# Fitting a nanobody loop to a Stappia histidine kinase

How does a binder grip a surface that mixes greasy side chains, charges and exposed backbone? This site on a histidine kinase from Stappia sp. has all three. Covering its hydrophobic groups pays, but polar groups that lose their water need new partners.

The target sequence is: MRNAFLVLALSIGFPTGSTAFAMDADQRSASGTAQLSAGEIERRRTKLRTQSAGASASRLRADVIELAKLAKAHVADVGPSQAVRDFADREWTRLANGLHLWGVTMTGESWFDMGHPELVGTNASAMSDIEGRYWARLARESAEGTGKAVFSLVFPHPRTRQSATGYHTCFLMPDRIRILCAGAFEDKNG

The starting nanobody is: QVQLQESGGGLVQPGGSLRLSCAASGDGFSKYDVGWYRQAPGHQRELVAVKKTDGSTDYTESVKGRFTISRDNARKMVYLQMNSLKPEDTAVYYCNAQRISTRPDYVIPILYWGQGTQVTVSS

Predicted structure:
Amino acid sequence: MRNAFLVLALSIGFPTGSTAFAMDADQRSASGTAQLSAGEIERRRTKLRTQSAGASASRLRADVIELAKLAKAHVADVGPSQAVRDFADREWTRLANGLHLWGVTMTGESWFDMGHPELVGTNASAMSDIEGRYWARLARESAEGTGKAVFSLVFPHPRTRQSATGYHTCFLMPDRIRILCAGAFEDKNG
Amino acid sequence: QVQLQESGGGLVQPGGSLRLSCAASGDGFSKYDVGWYRQAPGHQRELVAVKKTDGSTDYTESVKGRFTISRDNARKMVYLQMNSLKPEDTAVYYCNAQRISTRPDYVIPILYWGQGTQVTVSS
Repeated sequence: MRNAFLVLALSIGFPTGSTAFAMDADQRSASGTAQLSAGEIERRRTKLRTQSAGASASRLRADVIELAKLAKAHVADVGPSQAVRDFADREWTRLANGLHLWGVTMTGESWFDMGHPELVGTNASAMSDIEGRYWARLARESAEGTGKAVFSLVFPHPRTRQSATGYHTCFLMPDRIRILCAGAFEDKNG
Repeated sequence: QVQLQESGGGLVQPGGSLRLSCAASGDGFSKYDVGWYRQAPGHQRELVAVKKTDGSTDYTESVKGRFTISRDNARKMVYLQMNSLKPEDTAVYYCNAQRISTRPDYVIPILYWGQGTQVTVSS
């Protein structure tokens, strides 16, 4: 709101990912998959929203990669401030198979958490999953390319509280400080 | 933040009983689900019991009918009554506080862990 006004006041004179009569074909060529059109982002996001339940581990791994690609493309299309506001919206939070976005900084501070907004601004570096994996560190390693691109975490399943494996992949936001991650859980028996 | 400290572990013969206690400190204890997980050497940490803020409980199948989880929000205590103990129950038992969002589903939960207390069941 106040930050959105500042962003709008500073950059409203330029398109943030497309123009009315020209999508820059050179931008698409130079960035490969990063310059998806708004229509393509919406179409592919809708596929993630309407998928059937019970996805296999291999489909979930592919889906978190896809969601991360779409989120990154959306950031490029509308700019970081608008994209972050959009990621809190139903269009990005009502996805199938537990697909979701979350974020920590390079130093482990939570900056985006739709499930636990009270954690935003706190440092999560000492937080771990059931298996003792430090998920803020793994997110940094994924985003930097210094570890596994897709990493697993084990958390209590929301309904059964049994250990549930999830898959995550992360990228750096344009400021190179915030890390945005896509995650999903295996939905065994539930 | 919540800090957790377990007590009440020890050595007991098969068929015996133990009561584990977990003292919580910090603000907001009543807003967390509480539970017990255990880890035997060479095994993954597994659910034993959870008591949710809505009063419902879940138990892993192998302890159902033998173990009872309870909580006292006024004293910030979590308990695990363990009856009819078997050698297979030998493990380090960890007290846990968790907050799992239902909206959106499957986000990364808040988890806090105690240091663990050893339970050994042997003849």

Numbering runs sequentially along each chain, without an antibody scheme. The nanobody's CDR3 loop supplies most of the starting interface. Each trial makes substitutions in the template, the best design so far. All structures and binding changes here are computed, and none has been measured.

## 1. What do D58S and L111I do?

Prediction: Predicted affinity falls. Binder residue 58 gives up only a glancing contact, while isoleucine at 111 keeps target F155 and P156 but loses D129. Leucine's shape may fit better, though the paired substitutions cannot be separated.

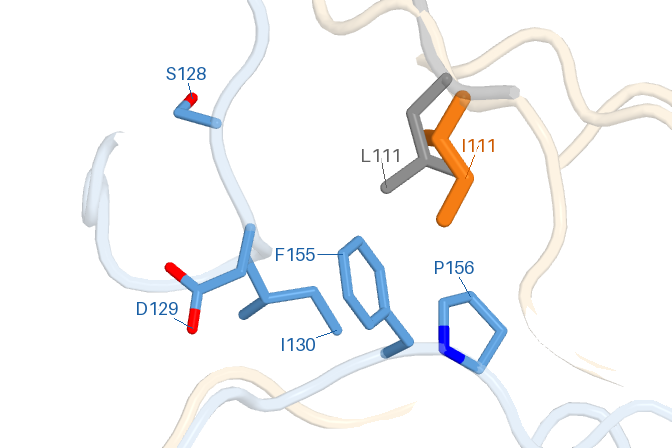
L111I, with the old side chain gray, the new one orange, and target residues including D129, F155 and P156 blue. Throughout, dashed lines are the polar contacts of just the one model drawn; the discussion ignores those that don't recur across predictions.

## 2. How do Q98E and I108L fare?

Prediction: The pair is predicted to impair binding severely. In the template, binder Q98 hydrogen-bonds to target R161, and binder I108 nestles among target W102, W135, F155 and H168. The variant cannot be placed reliably, leaving the cause open.

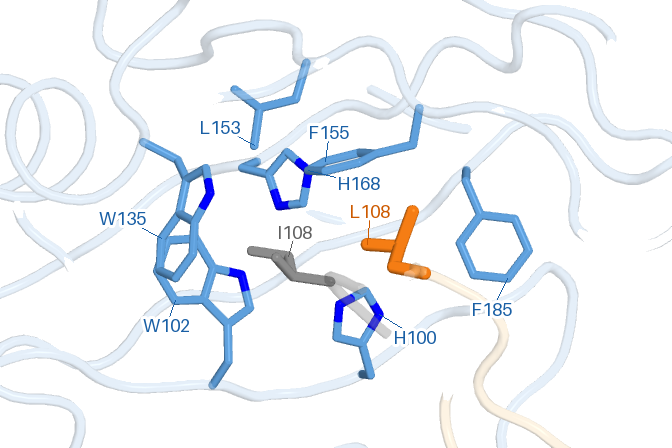
I108L among target W102, W135, F155 and H168.

## 3. What follows from K52W and S101L?

Prediction: Predicted affinity is far lower. Tryptophan removes a positive charge beside target R161, while leucine removes the hydroxyl that bonds to target G115's backbone. Added bulk may be the trouble, but no dependable complex emerges to check.

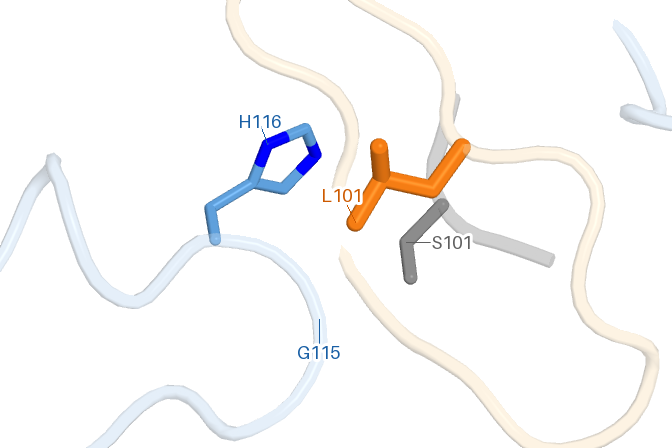
S101L beside target G115 and H116.

## 4. What about S101F with L111G?

Prediction: Predicted affinity falls steeply, and the binding geometry is uncertain. Phenylalanine cannot supply serine's hydrogen bond, and glycine deletes the side chain resting on target D129, F155 and P156. Either could be responsible.

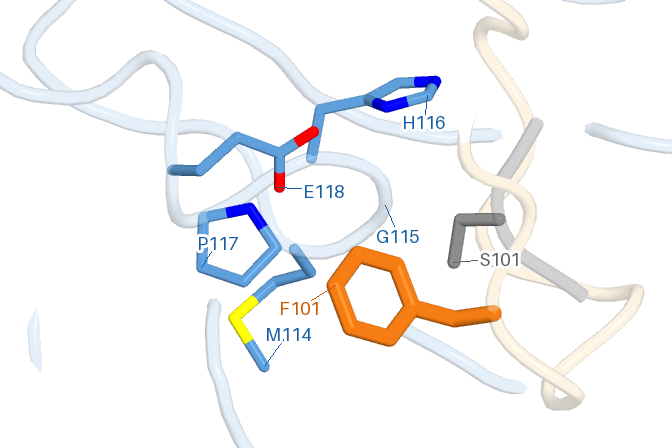
S101F near target M114, G115 and H116.

## 5. Does Y112V matter?

Prediction: It is predicted to improve binding, and V112 enters the template. Neither side chain at this CDR3 position consistently touches the target, so the effect is probably indirect. Binder Y37 and L111 gain contact with target I130, although Y37 loses its hydrogen bond to target R161's backbone.

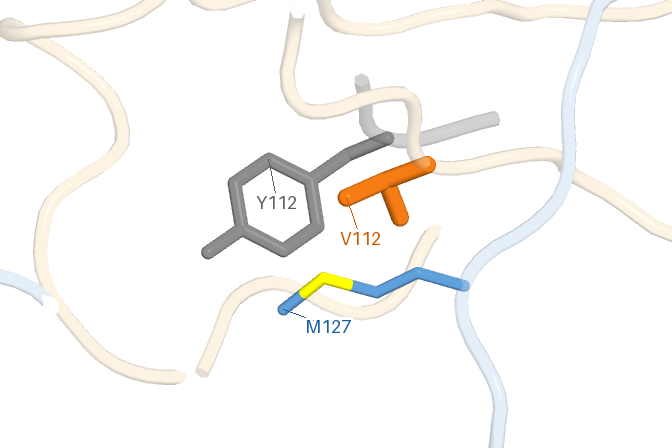
Y112V with target M127.

## 6. What happens with D58H and I108P?

Prediction: Predicted affinity rises, and both substitutions carry forward. Binder H58, in CDR2, finds no stable partner here. Proline keeps the backbone hydrogen bond to target H116 and contact with target F155, trading W102, W135 and H168 for F185. Binder T102 gains hydrogen bonds to the backbone of target M114 and G115. Proline's rigid ring may settle the loop, though its contribution is not isolated.

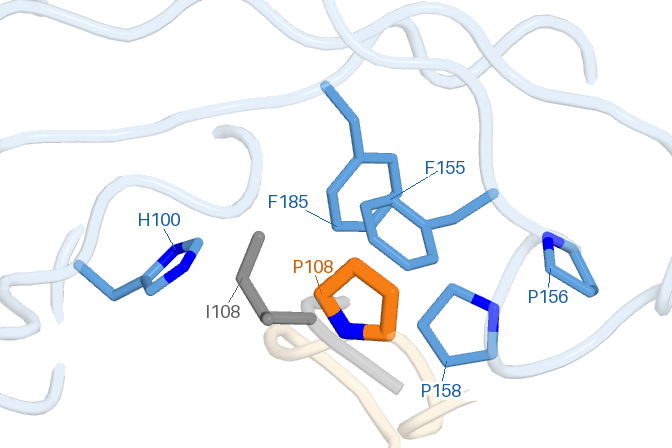
I108P near target F155 and F185, with the old binder laid onto the new pose.

## 7. How do D33Y and Y106S affect binding?

Prediction: Predicted affinity is higher, and both join the template. In CDR1, tyrosine replaces a salt bridge to target R161 with packing, a common arrangement for aromatic rings and arginine. Binder S106 still touches target G98 and adds a backbone hydrogen bond to target H100, perhaps because a smaller residue can approach more closely. Either change could supply the gain.

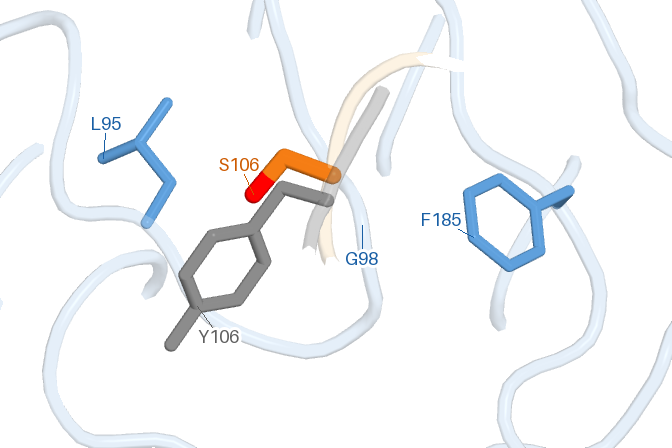
Y106S near target L95, G98 and F185.

## 8. What does P108H change?

Prediction: Predicted affinity falls sharply. Histidine retains target H116 and F155 but loses F185, while binder S106 lets go of target G98 and H100. This suggests that the compact proline helps position its neighbors.

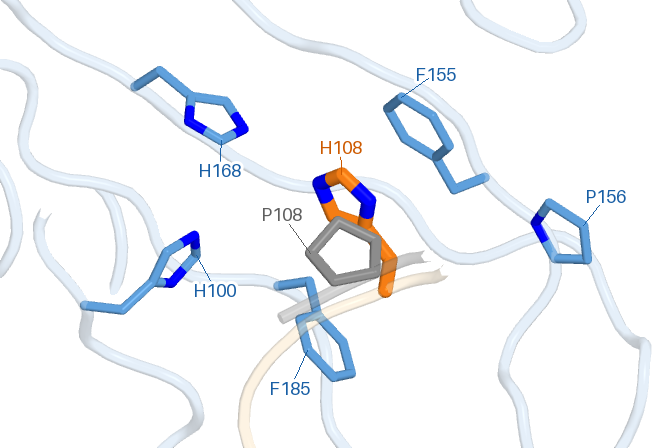
P108H beside target H100, F155 and F185.

## 9. Where do S101G and I110L lead?

Prediction: Together they are predicted to impair binding. Glycine loses serine's hydrogen bond and merely grazes target G115 and H116. Leucine holds target H116 and L119 but misses M127, so both positions plausibly fit more loosely.

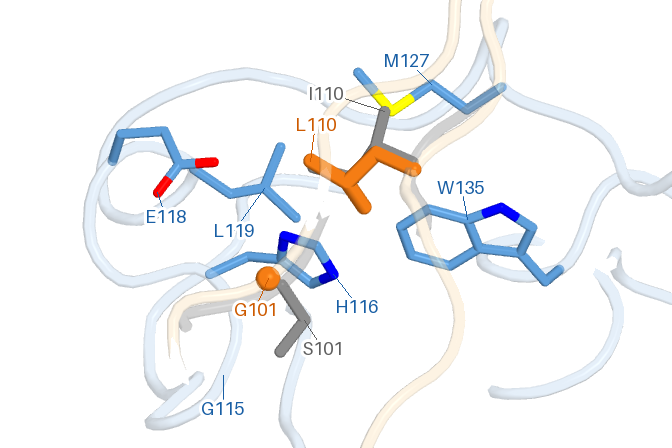
S101G and I110L with target G115, H116, L119 and M127.

## 10. What does S101N do alone?

Prediction: Predicted affinity is much lower. Asparagine still lies against target G115 and H116, but binder residues 101 and 102 lose side-chain hydrogen bonds to the target backbone. Polarity alone seems insufficient where serine's short reach fits.

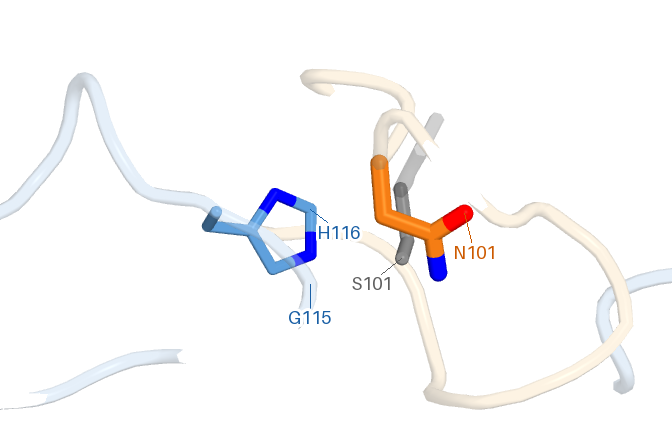
S101N beside target G115 and H116.

## 11. How do V107Q and I110M compare with the template?

Prediction: They are predicted to impair binding greatly. The nanobody shifts: its residue 107 leaves target H100 and G115, and its residue 110 leaves target H116, L119 and M127. Longer, flexible side chains may anchor this stretch less well than branched hydrophobic ones.

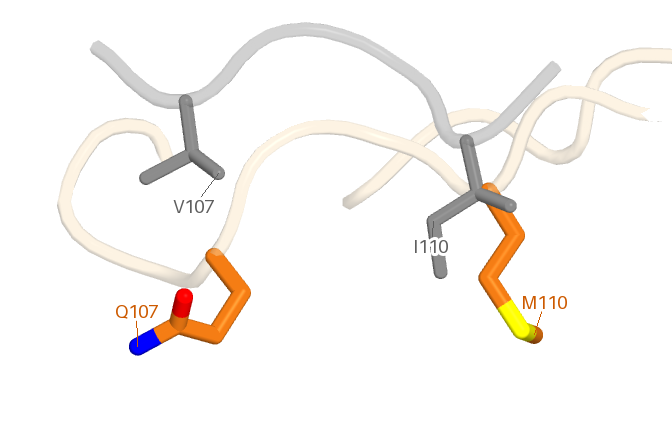
V107Q and I110M, with the old binder laid onto the new pose and no target residue close enough to draw.

## 12. What comes of R103P and P104G?

Prediction: Predicted affinity falls a long way. The substitutions remove an arginine lying against target T93, M114 and G115 and move proline's backbone constraint one position earlier. That may reshape the loop, but the modelled complex is too uncertain to tell.

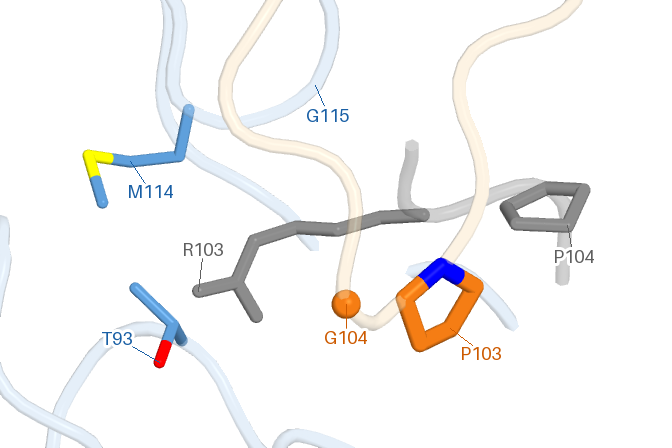
R103P and P104G near target T93, M114 and G115, with the variant laid onto the template's pose.

## 13. Does T102D alter binding?

Prediction: Predicted affinity is essentially unchanged, so T102 stays. Aspartate loses threonine's side-chain hydrogen bonds to target M114 and G115, but keeps the backbone-to-backbone bond with G115 and packs against it. The hydroxyl appears replaceable.

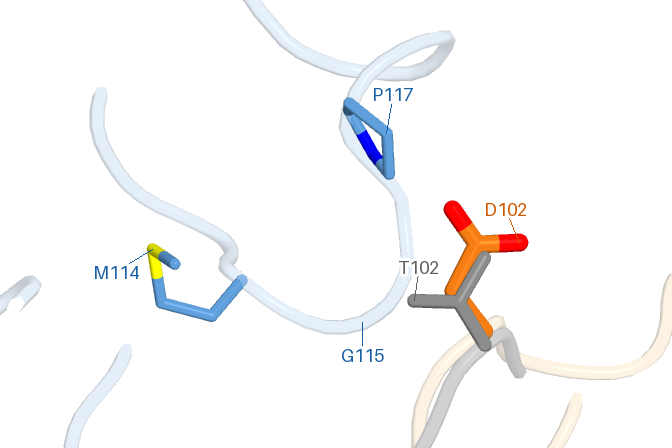
T102D beside target M114, G115 and P117.

## 14. What is the effect of R103L and P109F?

Prediction: Predicted affinity ends up far lower. Leucine loses target T93, and phenylalanine contacts target P158 instead of P156. Binder S101, S106 and P108 also shed contacts, suggesting a disturbance along the loop.

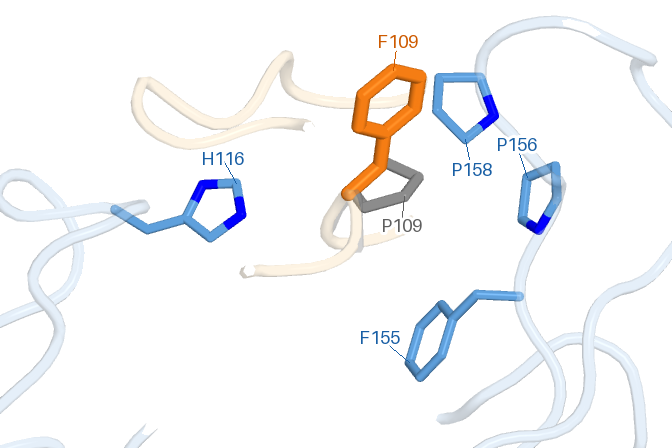
P109F near target F155, P156 and P158.

## 15. How does R99H fare?

Prediction: Predicted affinity holds about level, and the template keeps R99. Arginine rests against target E118, whereas histidine hydrogen-bonds to target H116 and E118 and touches L119. Binder S101 loses its bond to target G115, possibly cancelling those gains.

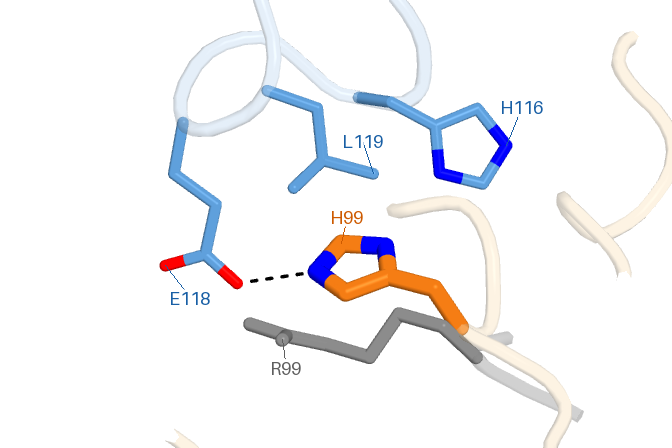
R99H with target H116, E118 and L119.

## 16. What about R99I with D105F?

Prediction: This combination is predicted to impair binding. Isoleucine only skims target H116 and E118. Phenylalanine replaces a loosely engaged aspartate and covers target T93, M114 and G115, but binder T102 loses hydrogen bonds there. The new packing may compete with them.

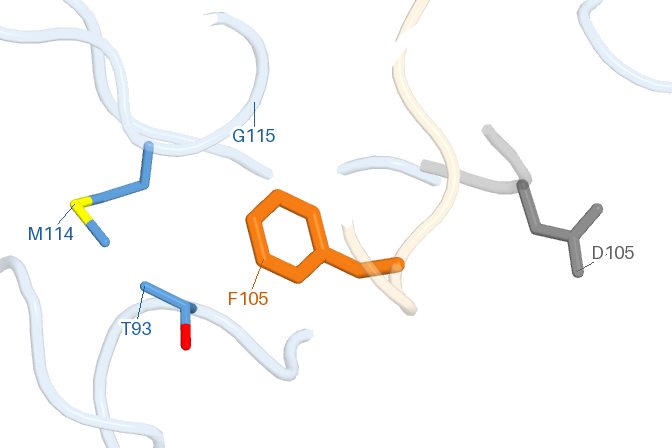
D105F near target T93, M114 and G115, with the old binder laid onto the new pose.

## 17. What do T102Q and P109I bring?

Prediction: Predicted affinity falls heavily. Glutamine keeps the backbone bond to target G115 but loses threonine's side-chain bonds. Isoleucine leaves target P156 for H116, W135 and F155, while binder S106 and V107 lose target H100. The loop appears to rearrange at a net cost.

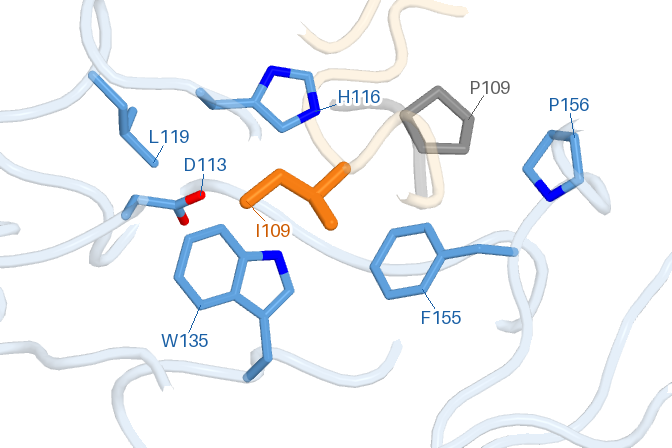
P109I among target H116, W135, F155 and P156.

## 18. Does D105G make a difference?

Prediction: Predicted affinity is lower. Aspartate only brushes target G98 and F185, yet with glycine, binder S101 loses target H116 and binder T102 loses hydrogen bonds to the target backbone. Aspartate may help maintain the loop's shape.

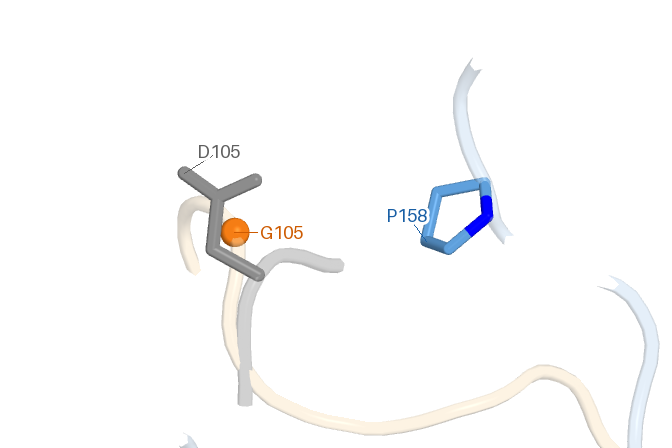
D105G near target P158.

## What this target wants

The best design comes from trial 7 and carries D33Y, D58H, Y106S, I108P and Y112V. Its modelled interface is confident, and its predicted affinity is far higher than the starting nanobody's.

Its sequence is: QVQLQESGGGLVQPGGSLRLSCAASGDGFSKYYVGWYRQAPGHQRELVAVKKTDGSTHYTESVKGRFTISRDNARKMVYLQMNSLKPEDTAVYYCNAQRISTRPDSVPPILVWGQGTQVTVSS

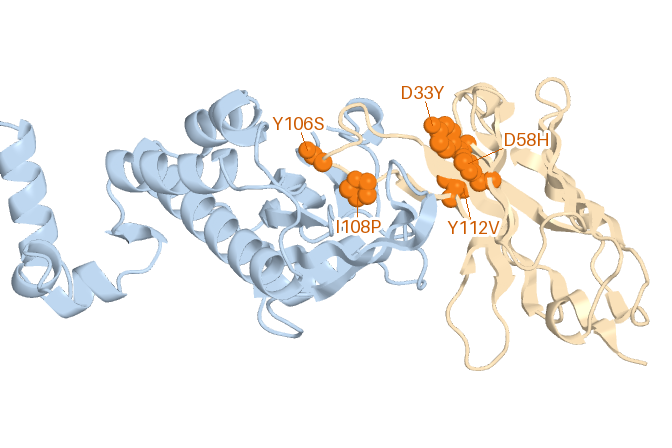
The final complex, with the target pale blue, the binder pale orange and side chains that differ from the start as orange spheres.

The predictions favor a CDR3 that follows the target's backbone around M114, G115 and H116. On the binder, that means a small serine at 101, a backbone hydrogen bond from 102, and proline rather than histidine at 108, against target F155 and F185. Binder positions 99 and 102 tolerate some polar alternatives.

Paired substitutions suggest, less firmly, keeping compact hydrophobic residues nearby: binder V107 on target H100, P109 on target P156, I110 on target L119 and M127, and L111 on target I130 and F155. The favored design also has serine at 106 and valine at 112, and meets target R161 with aromatic Y33 and hydrogen-bonding Q98.

The predictions disfavor larger side chains at binder positions 101 and 109, new glycines in the loop, and extra packing that displaces existing hydrogen bonds.